# Interface mutations in a minibinder against Streptomyces phospholipase

The target is a phospholipase from Streptomyces.

Target sequence: MSLAGAALSGVLALSAATPALAGPAHPDGSTVRTSAATADHQAAAISKAQKLKRLNQLTEKYGMPLWENTRVKWQDGHDAYHFDWSTDGCSHVSDNPGGFHFWESCARHDFGYRNYKKMHEFTRAHKKRVDDSFLQDMQNQCRRQWGPYTELQRKGCLKVAKKYYDAVRTLGHLQ

Starting binder sequence: MTLVDILRRVLGEDSPTFKFLAYLVTEVIDKDDPEDYAAIVKFLREFAEKHPEVTFEELLEGLKN

This is the structural model for those sequences.
Amino acid sequence: MSLAGAALSGVLALSAATPALAGPAHPDGSTVRTSAATADHQAAAISKAQKLKRLNQLTEKYGMPLWENTRVKWQDGHDAYHFDWSTDGCSHVSDNPGGFHFWESCARHDFGYRNYKKMHEFTRAHKKRVDDSFLQDMQNQCRRQWGPYTELQRKGCLKVAKKYYDAVRTLGHLQ
Amino acid sequence: MTLVDILRRVLGEDSPTFKFLAYLVTEVIDKDDPEDYAAIVKFLREFAEKHPEVTFEELLEGLKN
């Protein structure tokens, strides 16, 4: 929180004769304007390292609850990290009659891909991290009860989850 | 009559349960995989218990079609 300590202005700003004059021989002229803008930017800025650490938390294997809560906060206007929350959901893999409720799993997978790519951190390791989290998310959904024939439904759900995982391991590898 | 036809008749075309089971039976489950086959057979027995208008044998015959 450093507005460039120094060079107050109550008085000198009132000396309107030279806005920069408050300046008390300050290094305040254009530099001050730059510094003020830089300070405001720094006060709002998140470092790349801090953003990457947060991205890792939001994409880790068991990170769905944190991701969901953070997404809700983002929807309410809290956007400290400026992540890309856009998603195509499961539209490319699933017109599934009856639904397997994989939308959140697909959305978190999109989130991981899009944000690691935007940060130039879409390495093989980070891709695998995101893909493995996708599988875990889908498996967690499959363990929920779906109706009167829960065992067959769960088995089918797990097979679909594996097909989706295999697809992203294969096609995403070529990206 | 196929298994899907029997399920449609009993559960109804618009039933979310029917739509889910029809998808699993036709698109996901491999009848030639022993584990999948066992899961289907168990489902057929459960279905017949809940729906006395059909028998396990009728359902199994529908699966073979």
């Amino acid at each position: 929180m450093s507005l460039a300590g120094a060079a107050l202005s109550g008085v000198l700003a009132l000396s309107a004769a030279t806005p920069a004059l408050a300046g008390p021989a300050h290094p305040d002229g254009s530099t001050v304007r730059t510094s003020a803008a830089t300070a405001d930017h720094q006060a709002a800025a998140i470092s790349k390292a801090q953003k990457l650490k947060r991205l890792n938390q939001l994409t880790e294997k068991y990170g769905m609850p944190l991701w969901e809560n953070t997404r809700v906060k983002w929807q309410d206007g809290h956007d400290a990290y400026h992540f890309d929350w856009s998603t195509d959901g499961c539209s490319h893999v699933s017109d599934n009659p009856g639904g397997f409720h994989f939308w959140e799993s697909c959305a978190r997978h999109d989130f991981g891909y899009r944000n690691y790519k935007k940060m130039h951190e879409f390495t093989r390791a980070h891709k695998k991290r995101v893909d493995d989290s996708f599988l875990q998310d889908m498996q967690n959904q499959c363990r929920r009860q779906w109706g009167p024939y829960t065992e067959l439904q769960r088995k089918g759900c797990l097979k679909v989850a594996k097909k989706y995982y295999d697809a992203v391991r294969t096609l995403g590898h070529l990206q | 009559m196929t298994l899907v036809d029997i399920l449609r008749r009993v559960l109804g075309e618009d039933s979310p349960t029917f739509k889910f089971l029809a998808y699993l039976v036709t698109e996901v489950i491999d009848k030639d995989d022993p584990e999948d086959y066992a899961a289907i057979v168990k489902f057929l027995r459960e279905f017949a218990e809940k729906h006395p208008e059909v028998t396990f044998e009728e359902l199994l015959e529908g699966l073979k079609n």

All structures and binding outcomes here are predicted, not measured.

## The surface around target Y149 and L152

The first candidate, F43D, is a poorer predicted binder than the starting design. F43, in binder helix 3, rests against target Y149 and L152, whereas the aspartate variant yields no reliable model of the complex. A short, charged side chain probably cannot replace a ring on this hydrophobic surface.

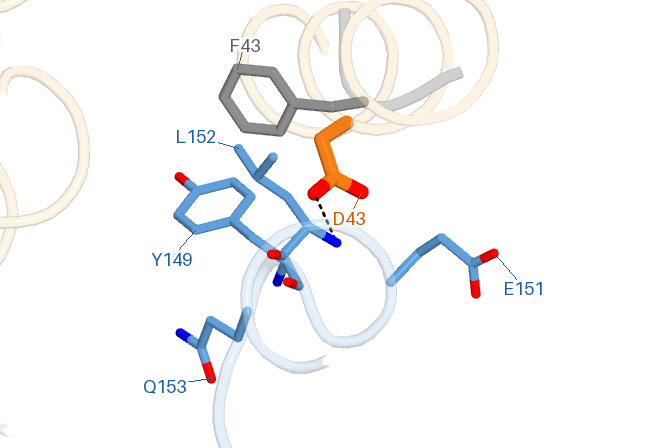
F43D beside target Y149, E151, L152 and Q153, with the old side chain in gray, the new one in orange and target residues in blue. In every panel, a dashed line is a polar contact in that particular model; the text goes by what most predictions agree on, which may be fewer bonds.

With F43W, computed binding also goes down, and the binder again cannot be placed with confidence. Tryptophan keeps the aromatic character, so the space beside target Y149 and L152 may suit the size and shape of phenylalanine in particular.

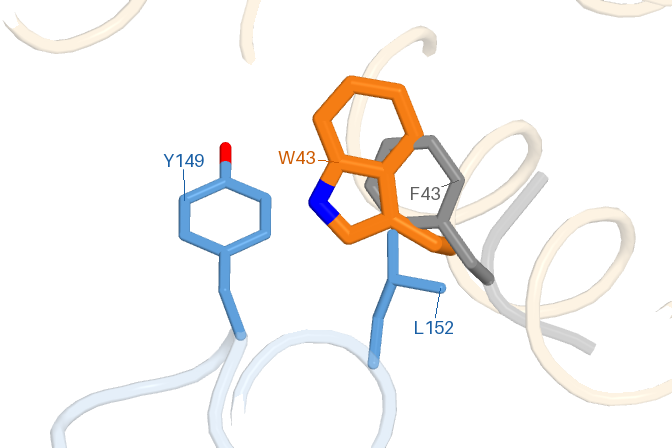
F43W with target Y149 and L152.

T17F/E46H is computed to be unfavorable, leaving the starting design as the running best. Binder T17 originally touches target Y149, and binder E46 lies near the like charge of target E151. Removing that repulsion might be expected to help, but the new complex is too uncertain to interpret, and neither mutation can be blamed alone.

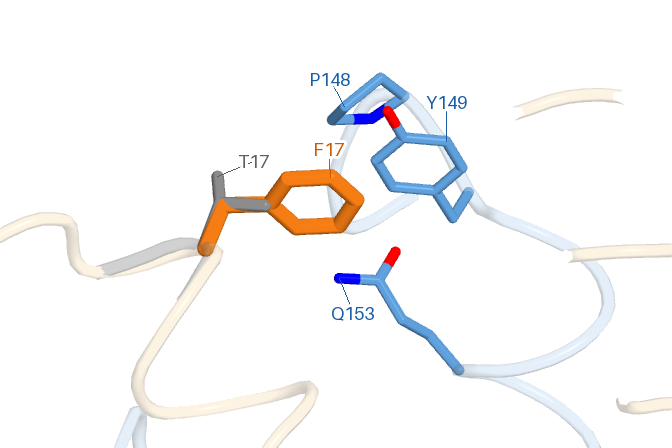
T17F, overlaid on the earlier design's pose, with target P148, Y149 and Q153.

Predicted binding is improved by T17E/A39V, which becomes the running best. In binder helix 3, A39 reaches only target K155, while valine also meets E151 and L152. In helix 2, E17 keeps little of the threonine's contact with target Y149. Elsewhere, binder E46 is no longer close to target E151, binder D36 stops packing against target K155, and binder H51 loses its hydrogen bond to target Y149. Fuller packing by valine is a plausible benefit, although the two mutations are not separated.

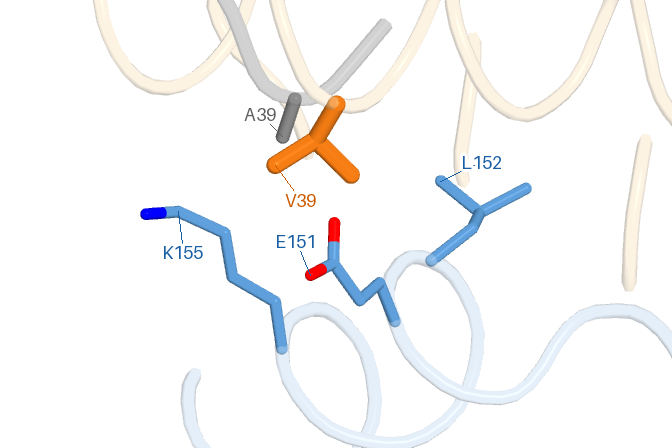
A39V with target E151, L152 and K155.

Adding K50R is superior by the score, and the mutation is carried forward. In the running best, this helix 3 lysine contacts target P148. Arginine keeps that contact and also lies against Y149, forming a hydrogen bond to it. Its broad, flat guanidinium group may suit a loop that offers both a ring and polar atoms.

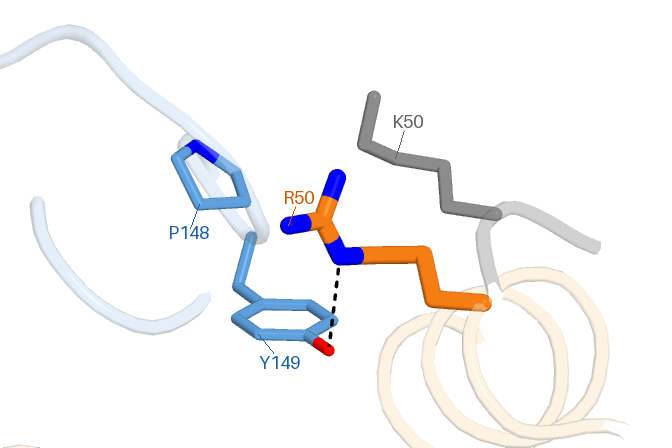
K50R with target P148 and Y149.

F47V leaves predicted binding essentially unchanged and is not retained. Both side chains reach target Y149 from helix 3, and binder L24 gains a contact with target Q153. Position 47 appears not to require a ring.

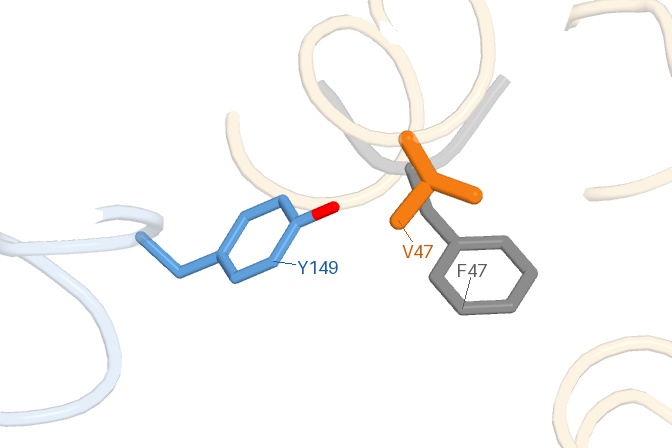
F47V with target Y149.

## The target helix and the neighboring G98 loop

E35Q is computed to be about neutral, so the running best keeps E35. The helix 3 glutamate forms a salt bridge with target K155, which glutamine only grazes. This ion pair seems to contribute little, as is common when water competes for both charges.

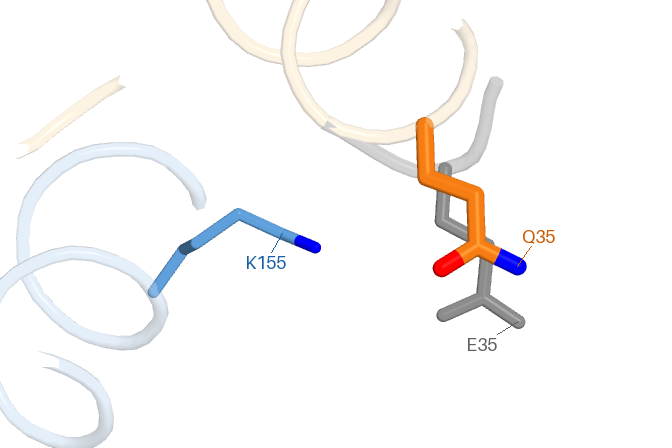
E35Q with target K155.

Computed binding goes down sharply with Y23I/V28W, both in binder helix 2. Position 23 trades faint contacts with target N96 and V160 for an equally faint one with D95. Binder V28 fits against target G156, K159 and V160. Tryptophan still packs against G156 and V160 and makes a backbone hydrogen bond to K159, but binder I29 loses its contact with that lysine. The large indole may crowd the site, though Y23I could also contribute.

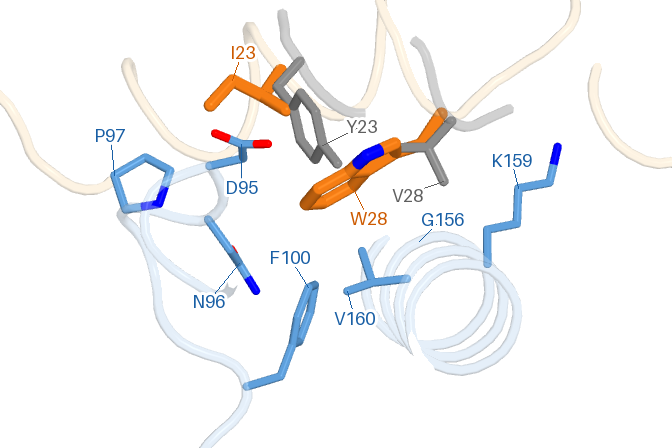
Y23I/V28W with target D95, N96, P97, F100, G156, K159 and V160.

The F20N/K42R candidate is a better predicted binder and takes over as the running best. In helix 2, F20 lies against target F100 and Q153, whereas asparagine contacts G98 and hydrogen bonds to Q153. In helix 3, arginine turns the packing of K42 against target E151 into a salt bridge. Binder L24 also gains contacts with target Q153 and G156. The new polar pairings and closer seating of the leucine may outweigh the lost ring, but the gain belongs to the two mutations together.

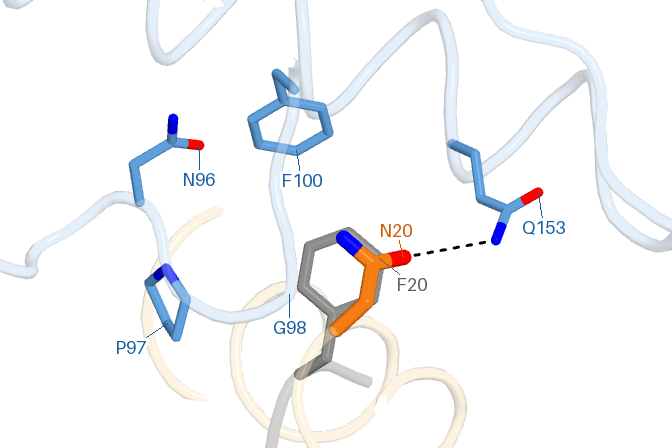
F20N with target N96, P97, G98, F100 and Q153.

## The helix face at target G156 and K159

With I29Y, computed binding goes up, and the mutation joins the running best. From the binder loop after helix 2, isoleucine touches target L152, K155 and K159. Tyrosine keeps these partners, adds G156, and hydrogen bonds to the backbone of L152 and G156. Glycine has no side chain, which probably leaves room for the ring and its hydroxyl to approach the main chain.

Binder Y23 also gains contact with target G98. The improvement comes despite changes at target K155, which loses its salt bridge with binder D36 and its contact with V39, and now sits near the like charge of R42.

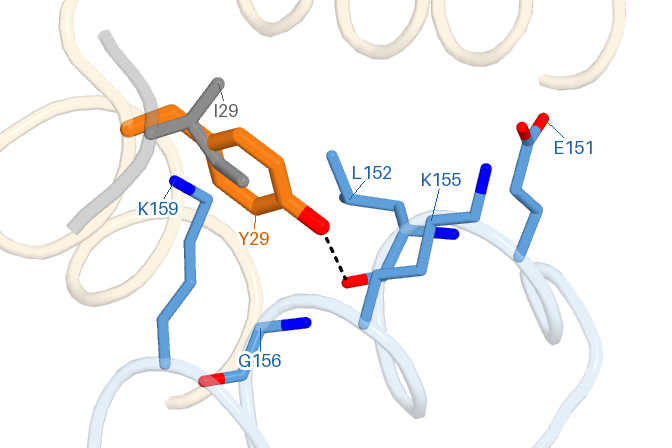
I29Y with target E151, L152, K155, G156 and K159.

V28F is inferior by the score. Phenylalanine keeps the valine's contacts with target K159 and V160, reaches K163 and adds a backbone hydrogen bond to K159, but it leaves G156. Binder Y23 also loses target G98 and V160. The larger side chain seems to make new contacts at the expense of a close fit around it.

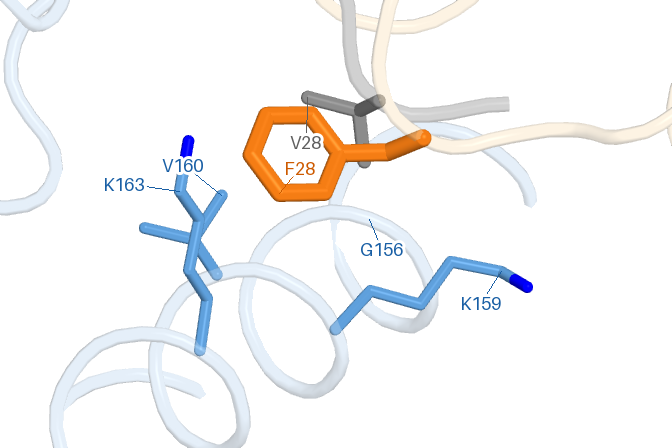
V28F with target G156, K159, V160 and K163.

Predicted binding is greatly reduced by V28W/D36E. Glutamate preserves the salt bridge from binder position 36 to target K159. Tryptophan leaves target V160 and extends over L152 and K155, while binder Y29 loses its packing against L152 and both hydrogen bonds to the target backbone. New contacts from binder V39 and I40 do not compensate. Competition between W28 and Y29 for the same surface is a likely cause, although D36E is not tested alone.

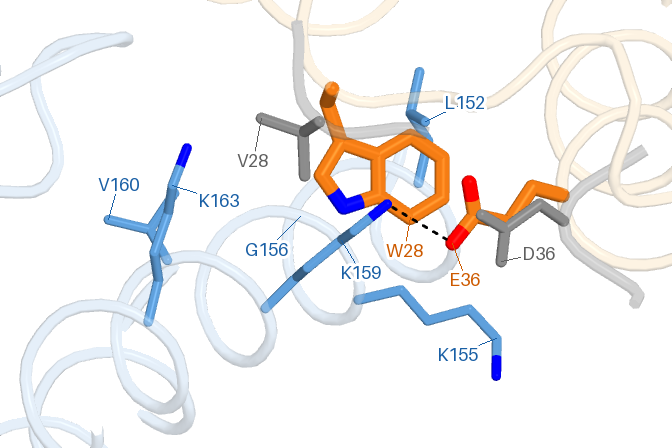
V28W/D36E with target L152, K155, G156, K159, V160 and K163.

V28F/Y29I is a far poorer predicted binder than the running best. F28 again reaches target K163 and gives up G156. Of the tyrosine's network, I29 retains only packing against target L152, while binder D36 regains its salt bridge with target K155. The drop is larger than for V28F alone, which supports a contribution from Y29.

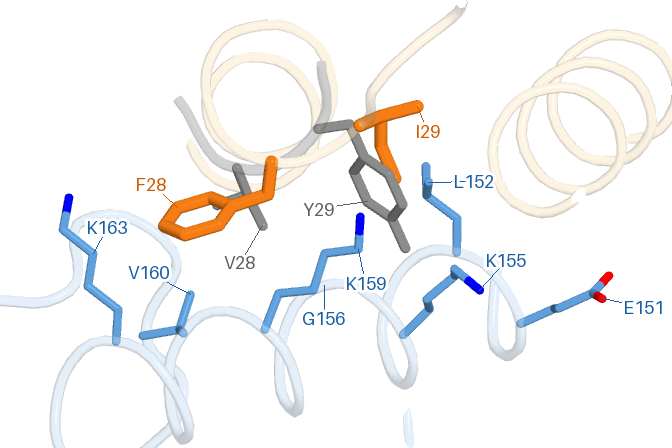
V28F/Y29I with target E151, L152, K155, G156, K159, V160 and K163.

## Binder helix 2 opposite target F100 and Q153

L21Q/L24S is computed to be strongly unfavorable. Binder L21 contacts target Y149 and Q153, and glutamine keeps only Y149. Binder L24 spans target F100, L152, Q153 and G156, and serine keeps only L152. Binder Y23 loses target G98 and V160 as well. Together, these polar replacements probably strip hydrophobic packing from the center of the interface.

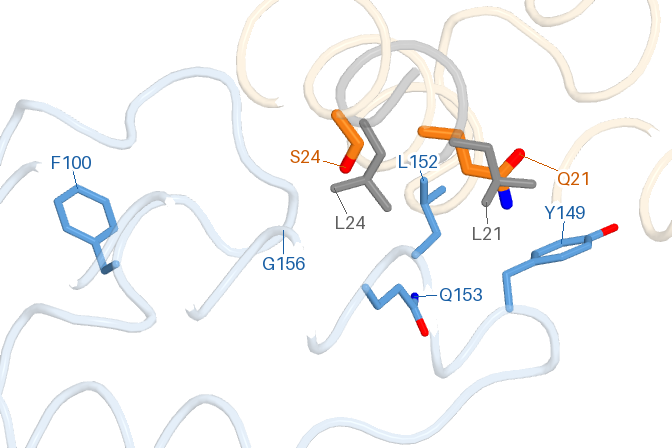
L21Q/L24S with target F100, Y149, L152, Q153 and G156.

For Y23L/R42Q, predicted binding is reduced. Binder Y23 covers target P97, G98 and V160, while leucine reaches only P97. Glutamine at position 42 has no consistent target partner, so the salt bridge to E151 disappears along with the like-charge approach to K155. Lost packing, the lost ion pair or both could be responsible.

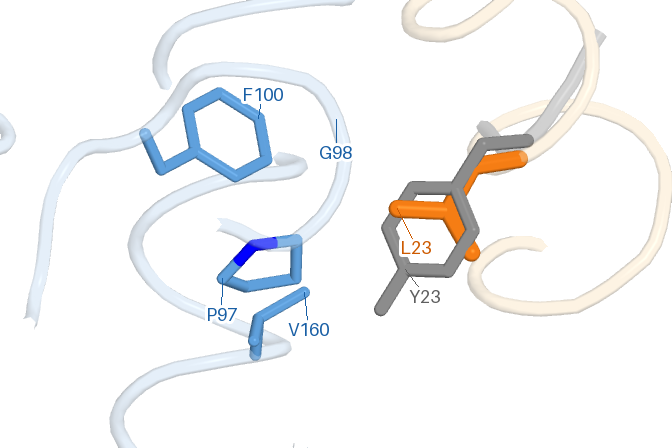
Y23L with target P97, G98, F100 and V160.

N20H/D36S is markedly inferior by the score. Histidine preserves the hydrogen bonds that N20 makes to target Q153 and the G98 backbone, and adds contact with F100. Serine gives up the D36 salt bridge to target K159 and only brushes L152. The binder shifts: Y23 gains target F100 and G156, L24 loses both, and L21 loses target Q153. A bulkier residue at 20 or the missing charge at 36 may unseat the leucines.

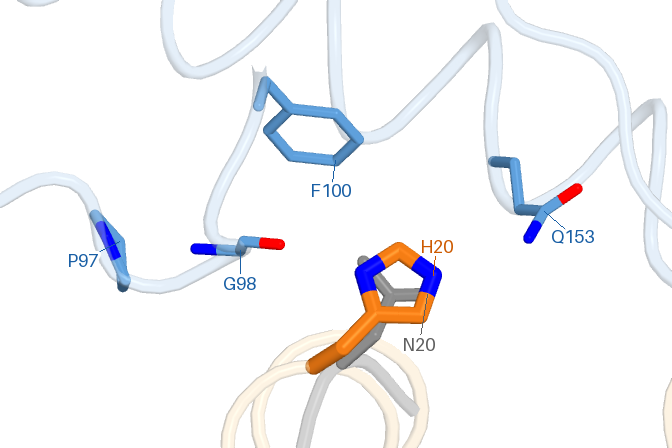
N20H with target P97, G98, F100 and Q153.

## The whole interface

The best design overall is the candidate that adds I29Y, carrying T17E/F20N/I29Y/A39V/K42R/K50R relative to the start. It is a far better predicted binder than the starting design, and its interface is modelled with confidence.

Final binder sequence: MTLVDILRRVLGEDSPEFKNLAYLVTEVYDKDDPEDYAVIVRFLREFAERHPEVTFEELLEGLKN

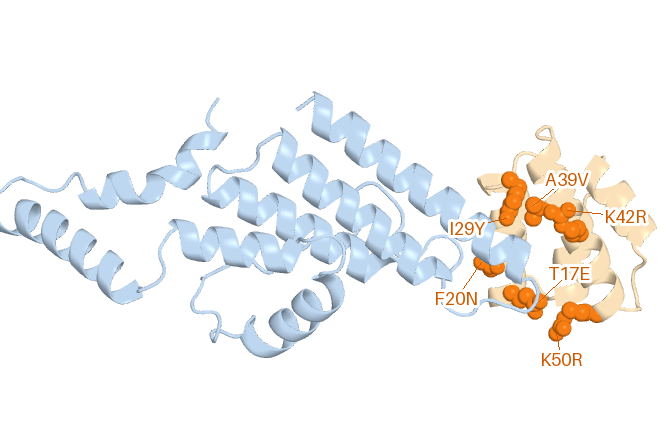
The final complex, with the target in pale blue, the binder in pale orange and side chains that differ from the start as orange spheres.

The predictions favor a hydrophobic center, with binder L21, L24, V39 and F43 together covering target F100, Y149, L152 and Q153. Near target G156, they favor a compact valine at binder position 28 beside a tyrosine at 29 that can hydrogen bond to the target backbone. Arginine is preferred to lysine at position 50, against target P148 and Y149. Support for the binder's small, polar N20, aromatic Y23, acidic D36 opposite target K159 and basic R42 opposite target E151 comes only from paired mutations, as it does for the leucines and V39.

Binder positions 35 and 47 tolerate glutamine and valine, respectively. The predictions argue against large aromatic residues at 28, aspartate or tryptophan at 43, and polar replacement of both central leucines. On this target, they disfavor added bulk that makes new contacts while displacing those of neighboring binder residues.